Reshaping a minibinder against a VOC family protein

The target is a VOC family protein from a Rhodospirillales bacterium, possibly a single domain of it. Its site is formed largely by strands rich in aromatic and aliphatic side chains, bordered by loops, a short helical stretch and several charged residues.

Target sequence: MADGAHFTWNELMTRDVEAARTFYKELLGWTYYEKDMGEGDNYTVFLSGSKEVAGLFDINDKQFDGIPNHWFAYISVTDVDAAVVKVEASGGKVLRPCFDVPEVGRIAVIADSTGAAVGIYTQAAPG

Starting binder sequence: MKKKASKYVFFAKAYLSTVLSKEDAKRLDEEQEKAFAEGKSFEEAAKRFYRAMRRLLRELDKLQ

In silico complex, binder last:
Amino acid sequence: MADGAHFTWNELMTRDVEAARTFYKELLGWTYYEKDMGEGDNYTVFLSGSKEVAGLFDINDKQFDGIPNHWFAYISVTDVDAAVVKVEASGGKVLRPCFDVPEVGRIAVIADSTGAAVGIYTQAAPG
Amino acid sequence: MKKKASKYVFFAKAYLSTVLSKEDAKRLDEEQEKAFAEGKSFEEAAKRFYRAMRRLLRELDKLQ
């Protein structure tokens, strides 16, 4: 049975991308590469050795004011559509209903019964 | 060879739901979906999404 839910991707949301890169390099030996998103914007992928382990996303825009720098987690699940149906009955909230994300899979964003936000998703199947 | 386009860039679509309205989030998705419908590469669609995202965030910032 291959249905165990588990953490897969994590993104660091930060206002100081350079400081974060330095911190995790010195502490954990992580390296990184950037994807140029145009107009001076970038997305950072952290690596541990050759393994891509986390994303790094800039939250300097004022829409993020009041939110501390933090890690945002994603949990892979067998069937995100089925899981989302149960969220509110379990005391949580659906913040974003399921939608398809290119090459990643089908994702929803929820808050658990304590108010913690997390992404849940079913990985894209190869055809 | 240089690293290819990374699928990870689109995880941000989900995260943005924590700060954007459903209407604004759908509009950003439309920009990426339109790029694919026009036959654009993954990388071009990702750049189009990110440009639209940062522009929207700056516009919302001005309304505050």

The 64-residue binder has three helices. Helix 1 lies along the target's strands, while helices 2 and 3 meet the margins of the site. All structures and binding outcomes here come from computation, with nothing measured. At each step, a script makes replacements in the running best binder, and the variant is compared with it.

Step 1. Does K4R+Y8R+A12V damage the interface? Prediction: No, binding likely holds, and the starting design remains the running best. In helix 1, Arg8 keeps the tyrosine's contacts with target Trp9 and Tyr43 but loses Val45 and the hydrogen bond to Glu52. Arg4, in the opening loop, now reaches target Glu52, and Val12 meets target Phe57 as alanine does. Gains and losses may cancel.

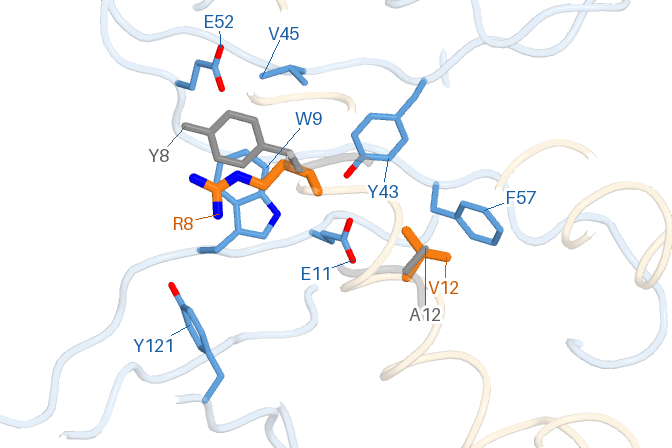
Y8R and A12V beside target Trp9, Tyr43, Glu52 and Phe57, with old side chains gray, new ones orange and target residues blue. Here and below, any dashes link polar atoms that lie close in one sampled model; the text goes by what most predictions agree on, which may be fewer bonds.

Step 2. Does K13P weaken or strengthen the binder's grip? Prediction: It weakens it, so the variant is dropped. Lys13 in helix 1 lies against target Phe99, Val101 and Pro102, whereas proline only grazes target Arg96. Proline also lacks a backbone NH, so it may disturb the helix.

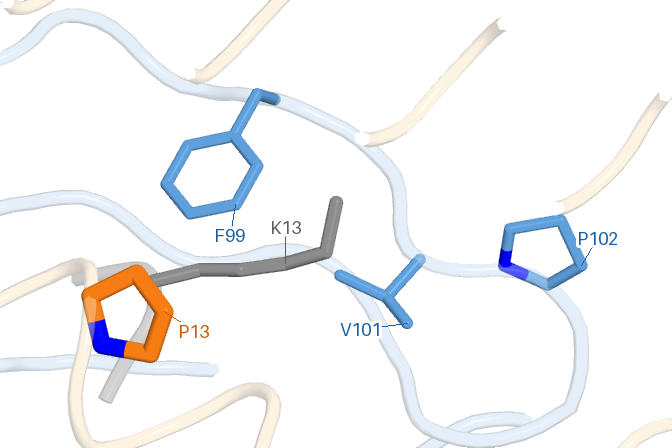
K13P with target Phe99, Val101 and Pro102.

Step 3. Does A12I hurt binding? Prediction: No, it helps, and this becomes the running best. Among the target's residues, Ala12 touches only Phe57, while isoleucine also reaches Glu11 and Tyr43. The larger hydrophobic side chain probably fills spare room beneath helix 1. Valine in step 1 gains no such reach.

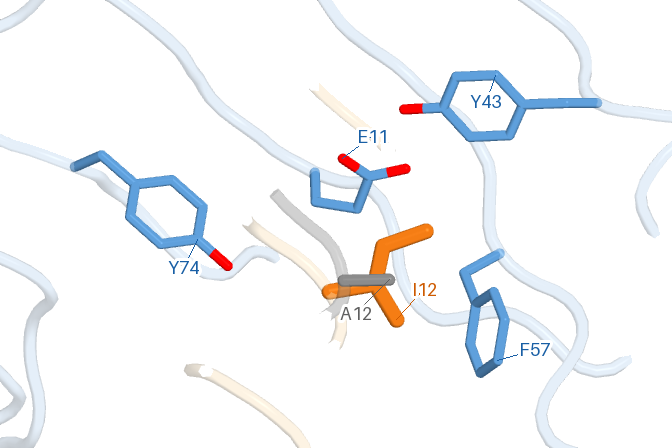
A12I with target Glu11, Tyr43 and Phe57.

Step 4. Is A5E+R54E better, worse or a tie? Prediction: Far worse, with no reliable bound arrangement, and it is discarded. Ala5 in helix 1 rests on target Tyr33. Arg54 in helix 3 forms a salt bridge with target Asp61, contacts Asp41 and Phe57, and hydrogen-bonds to the Asp58 backbone. Glutamate could be repelled by this acidic patch, though either replacement may be responsible.

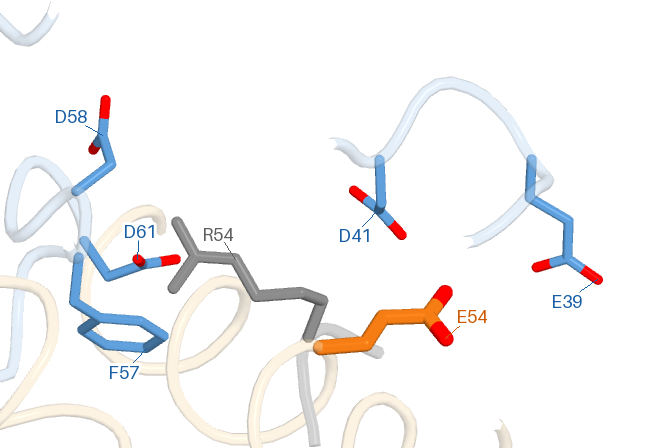
R54E laid onto the earlier design's pose, with target Asp41, Phe57, Asp58 and Asp61.

Step 5. Does Y15D+R51L push affinity up or down? Prediction: Sharply down, leaving the binder's placement uncertain and the running best unchanged. Tyr15 in helix 1 nestles against target Met13, His70 and Phe72, hydrogen-bonding to His70. Arg51 in helix 3 pairs with target Glu39. The variant puts a charge where a ring sat and removes a salt bridge partner, and both could be costly.

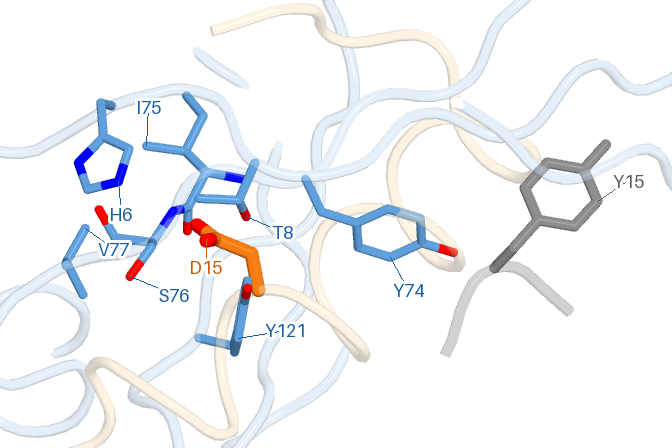
Y15D laid onto the earlier design's pose, with target residues including His6, Thr8, Tyr74 and Tyr121.

Step 6. Would K3G+D29N+R54I harm the interface? Prediction: Yes, binding likely suffers, and the variant is set aside. Asn29 in helix 2 loses the aspartate's salt bridge to target Arg96. Ile54 keeps target Phe57 but none of the arginine's polar partners, and Gly3 gives up a faint touch on target Glu103. Lost charge pairing is a plausible but unisolated cause.

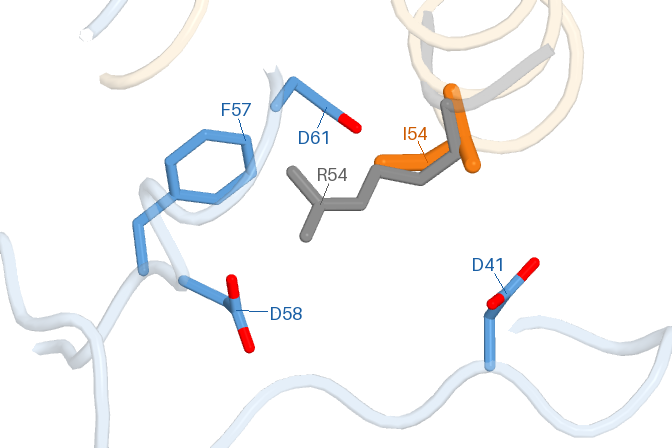
R54I with target Asp41, Phe57, Asp58 and Asp61.

Step 7. Is the grip tighter or looser with A14L+L57M? Prediction: Much looser, so neither is kept. In helix 1, Ala14 sits against target Phe99, while leucine meets Arg96 and Ile107 instead. In helix 3, Met57 retains target Asp61 and Phe64 but loses Phe57, as does binder Tyr50. Extra bulk at 14 may shift the binder, although the two effects cannot be separated.

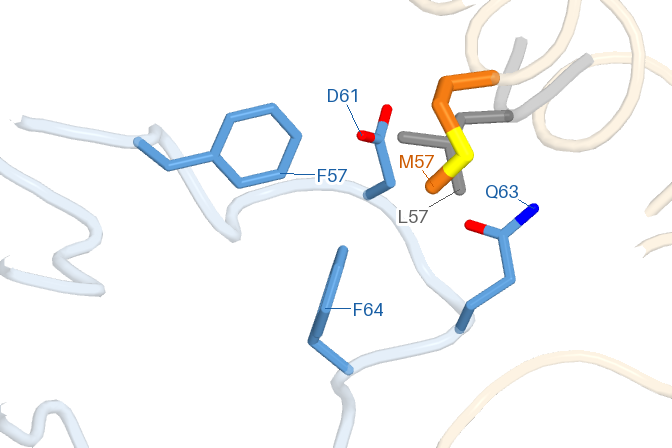
L57M with target Phe57, Asp61, Gln63 and Phe64.

Step 8. Is binding hurt by Y15Q? Prediction: Yes, severely, and it is rejected. No convincing complex emerges. Glutamine can hydrogen-bond, but offers no ring to lay against target Met13, His70 and Phe72. This lone replacement marks binder Tyr15 as a likely anchor, and suggests that losing it could suffice to explain step 5.

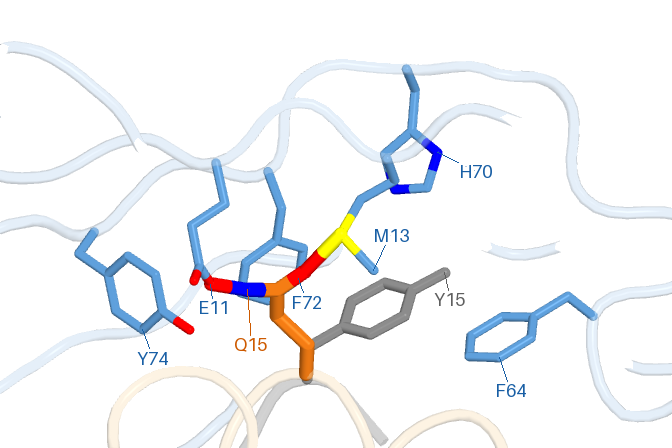
Y15Q with target Met13, Phe64, His70 and Phe72.

Step 9. Which describes K13W+Y15V+D29E: better, worse or a tie? Prediction: Worse by a wide margin, and the running best stands. Trp13 keeps the contact with target Phe99, and Glu29 preserves the salt bridge to target Arg96. Val15 still touches target Met13 and Phe72 but loses His70 entirely. Given step 8, the missing tyrosine is the leading suspect.

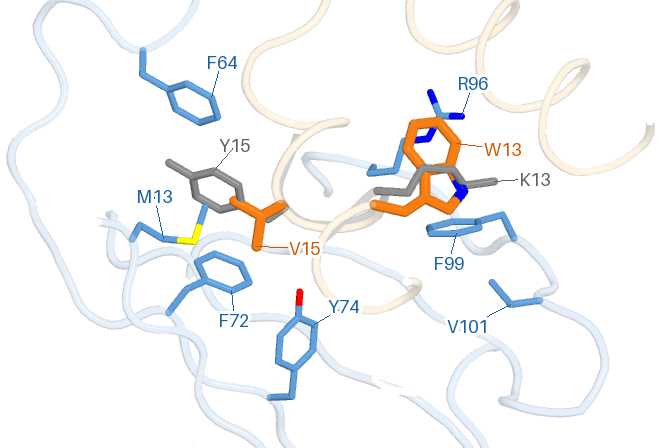
Y15V and K13W with target Met13, Phe72, Arg96 and Phe99.

Step 10. Which way does M1Q move affinity? Prediction: Neither direction, it seems, so methionine stays. At the tip of the binder's opening loop, neither side chain makes a lasting contact with the target, which probably explains the indifference.

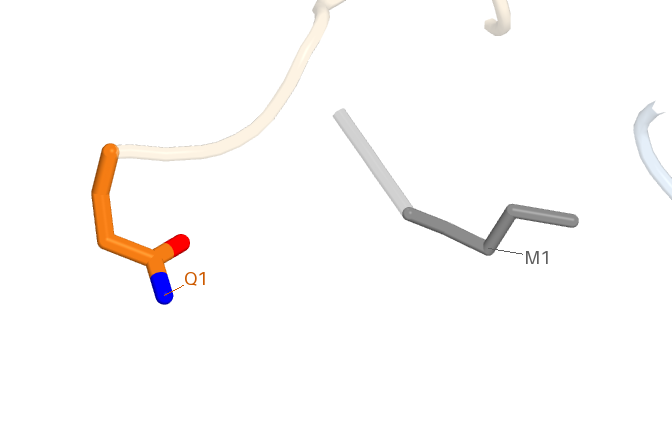
M1Q, with the old binder laid onto the new pose and no target residue near enough to draw.

Step 11. Does the interface suffer from K3R+T18S+Y50W? Prediction: No, binding likely benefits, and all three enter the running best. In helix 3, Trp50 keeps the tyrosine's contacts with target Met37, Asp41, Tyr43 and Phe57, trading a hydrogen bond to the Asn42 backbone for one to Asp41. Arg3 reaches target Tyr33, and Ser18 in helix 1 settles against target Val109. The broad indole seems suited to this partly polar surface, but the credit belongs to the set.

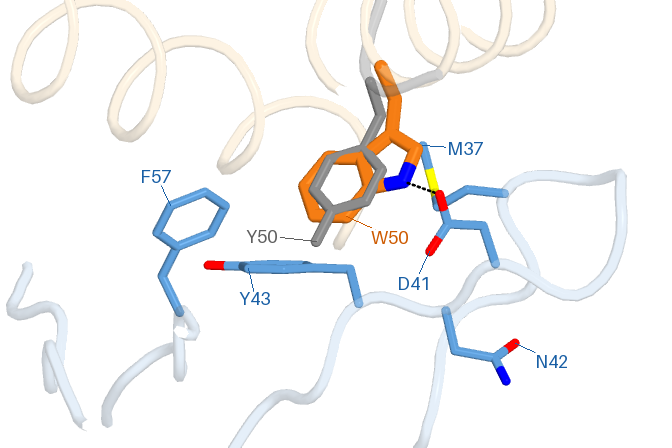
Y50W with target Met37, Asp41, Asn42, Tyr43 and Phe57.

Step 12. Does Y8R+S17Q strengthen or weaken the hold? Prediction: It weakens it, and the variant is dropped. Arg8 still meets target Trp9 and Tyr43, turning the hydrogen bond with Glu52 into a salt bridge. Gln17 in helix 1 hydrogen-bonds to target Arg96, just as serine does. These contacts do not explain the decline.

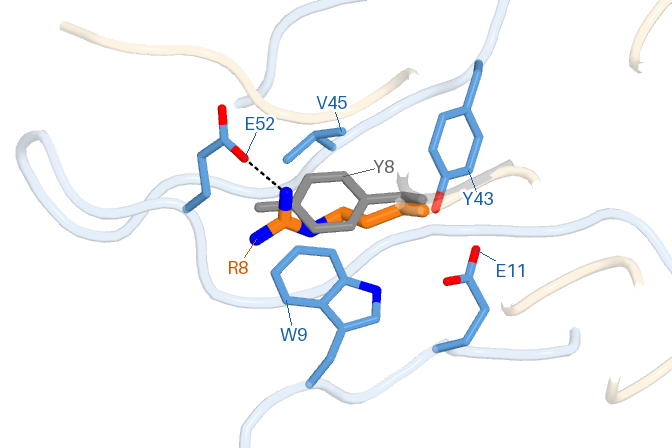
Y8R with target Trp9, Tyr43, Val45 and Glu52.

Step 13. Does M1Q+Y8R impair binding? Prediction: Yes, it does, and neither is retained. Gln1 stays clear of the target, and Arg8 again pairs with target Glu52. Since M1Q alone is neutral in step 10, suspicion falls on Y8R. A ring may fit target Trp9 and Tyr43 better than a flexible, charged chain, with the accompanying replacements perhaps masking that cost in step 1.

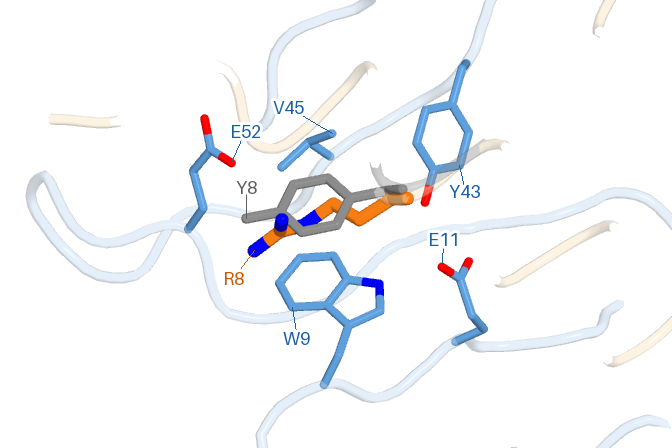
Y8R with target Trp9, Glu11, Tyr43 and Glu52.

Step 14. Does F42V come out better, worse or tied? Prediction: Much worse, so phenylalanine stays. Phe42 in helix 3 covers target Glu103 and Val104, but valine reaches only Glu103. In helix 2, binder Phe36 also loses target Val101, and binder Gln32 its hydrogen bond to the target's Asp100 backbone. The ring may brace this whole edge of the interface.

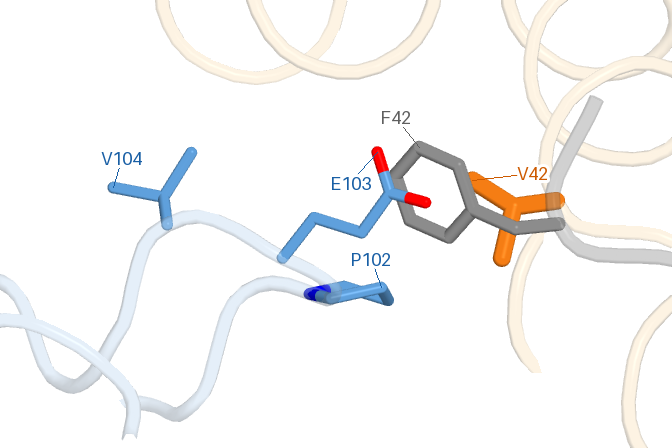
F42V with target Pro102, Glu103 and Val104.

Step 15. Does affinity rise or fall with K4Y+D29W+Q64D? Prediction: It falls steeply, without a dependable docked structure, and the variant is discarded. Tryptophan cannot replace the salt bridge from Asp29 to target Arg96. The other replacements alter the binder's ends, where Lys4 brushes target Glu52 and Gln64 contacts target Lys62. No single cause can be assigned.

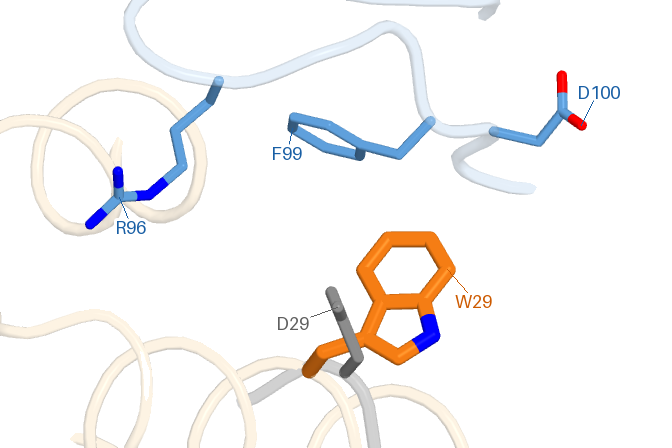
D29W with target Arg96, Phe99 and Asp100.

Step 16. Would M1Q damage the interface of the present running best? Prediction: No, binding likely holds, and nothing is carried forward. Methionine has no stable partner, and glutamine merely skims target Tyr33, apparently too little to matter.

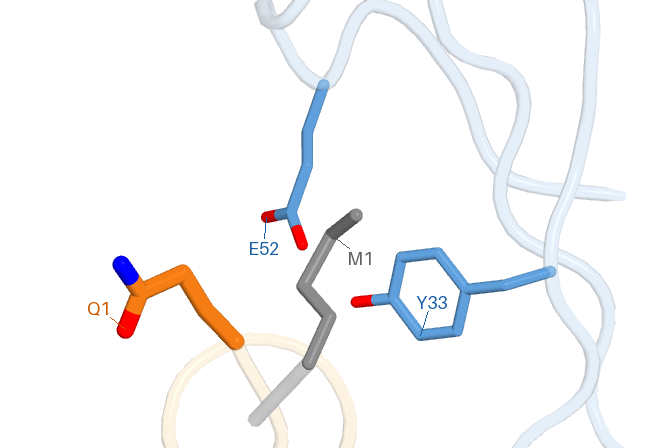
M1Q near target Tyr33 and Glu52, with the old binder laid onto the new pose.

Step 17. What does M53W do to the grip? Prediction: It weakens it greatly, and methionine is kept. Met53 in helix 3 lightly touches target Phe57, whereas tryptophan meets Phe64. Binder Leu20 and Lys47 lose target Gln63 and Met37, respectively. Despite new contacts elsewhere, the bulky ring may crowd the helices out of their preferred arrangement.

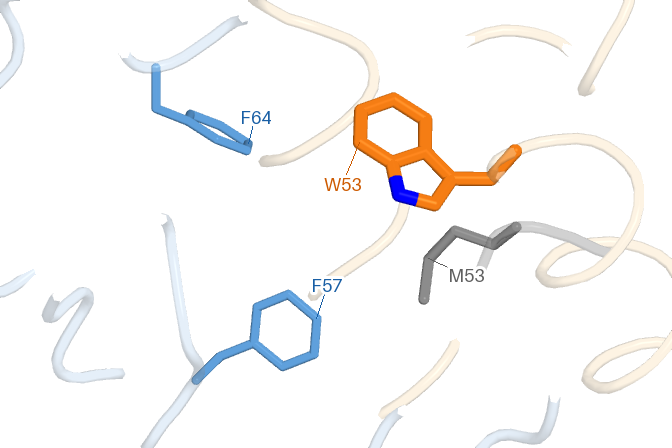
M53W with target Phe57 and Phe64.

Step 18. Does R3K+W50F hurt binding? Prediction: Yes, badly, so the running best is unchanged. Lys3 keeps target Tyr33 and adds Glu52. Phe50 loses target Phe57 and the hydrogen bond to Asp41. Unlike tyrosine and tryptophan, phenylalanine has no side-chain hydrogen-bond donor, which may matter here, though the paired replacement leaves that unproven.

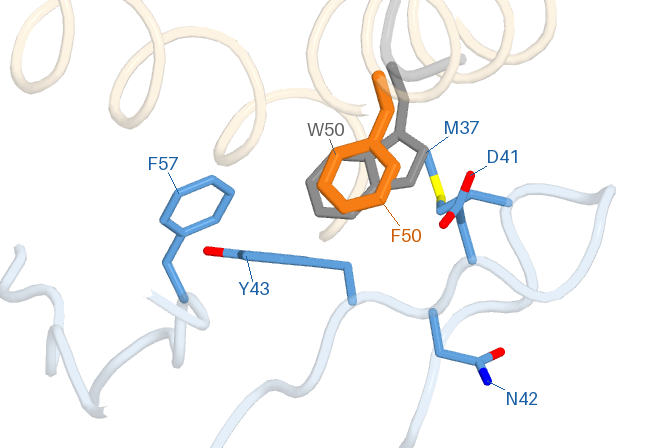
W50F with target Met37, Asp41, Asn42, Tyr43 and Phe57.

Step 19. Is K4Q+S17G better, worse or level? Prediction: Better, and it becomes the running best. Gln4 forms a hydrogen bond involving backbone with target Glu52, which lysine only brushes. Gly17 gives up the serine's hydrogen bond to target Arg96, while binder Ala5 gains target Tyr43 and binder Ala14 gains target Ile107. Helix 1 may seat more snugly, but neither replacement is tested alone.

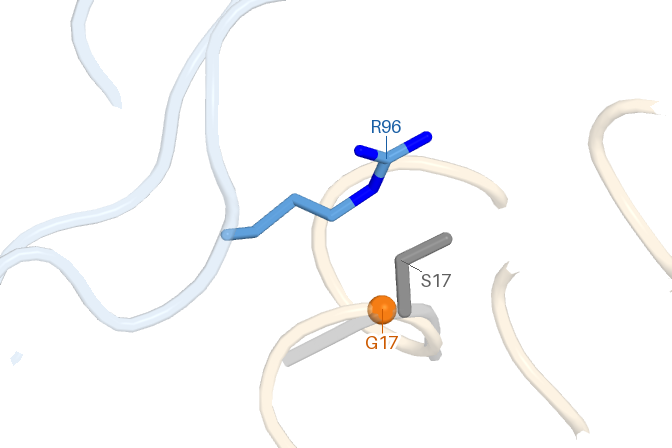
S17G with target Arg96.

The overall best design carries K3R+K4Q+A12I+S17G+T18S+Y50W. It is predicted to bind far better than the start, with a confidently modelled interface.

Final binder sequence: MKRQASKYVFFIKAYLGSVLSKEDAKRLDEEQEKAFAEGKSFEEAAKRFWRAMRRLLRELDKLQ

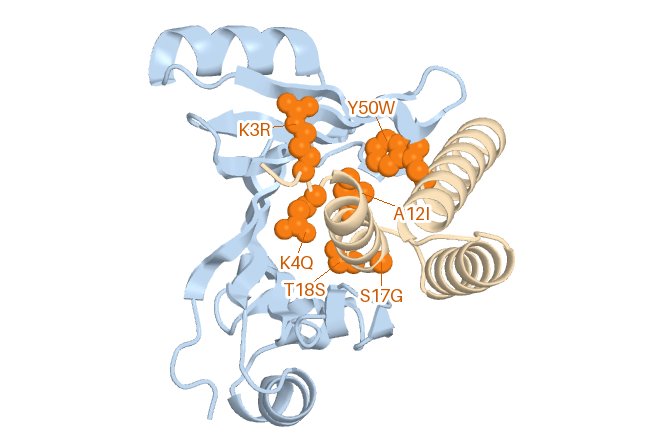
The whole final complex, with the target pale blue, the binder pale orange and side chains that differ from the start as orange spheres.

For this target, the predictions favor an aromatic and aliphatic face on helix 1. Binder Tyr15 supplies a ring and a hydrogen bond at target His70, Ile12 fills the space by target Tyr43 and Phe57, and Tyr8 lies against target Trp9 and Tyr43. Binder Phe11, never varied, sits among target Trp9, Tyr74, Val104, Ile107 and Tyr121. Helix 3 adds a ring at 42, against target Val104, and at 50 preferably a large aromatic able to hydrogen-bond.

With less certainty, because these replacements come in groups, the predictions favor small residues at binder positions 14, 17 and 18, an acid at 29 facing target Arg96, and arginines at 51 and 54 near the target's acidic edge. Position 1 tolerates glutamine. The models argue against removing the rings at 15 or 42, and against proline at 13, tryptophan at 53 and probably arginine at 8, even where it gains a salt bridge.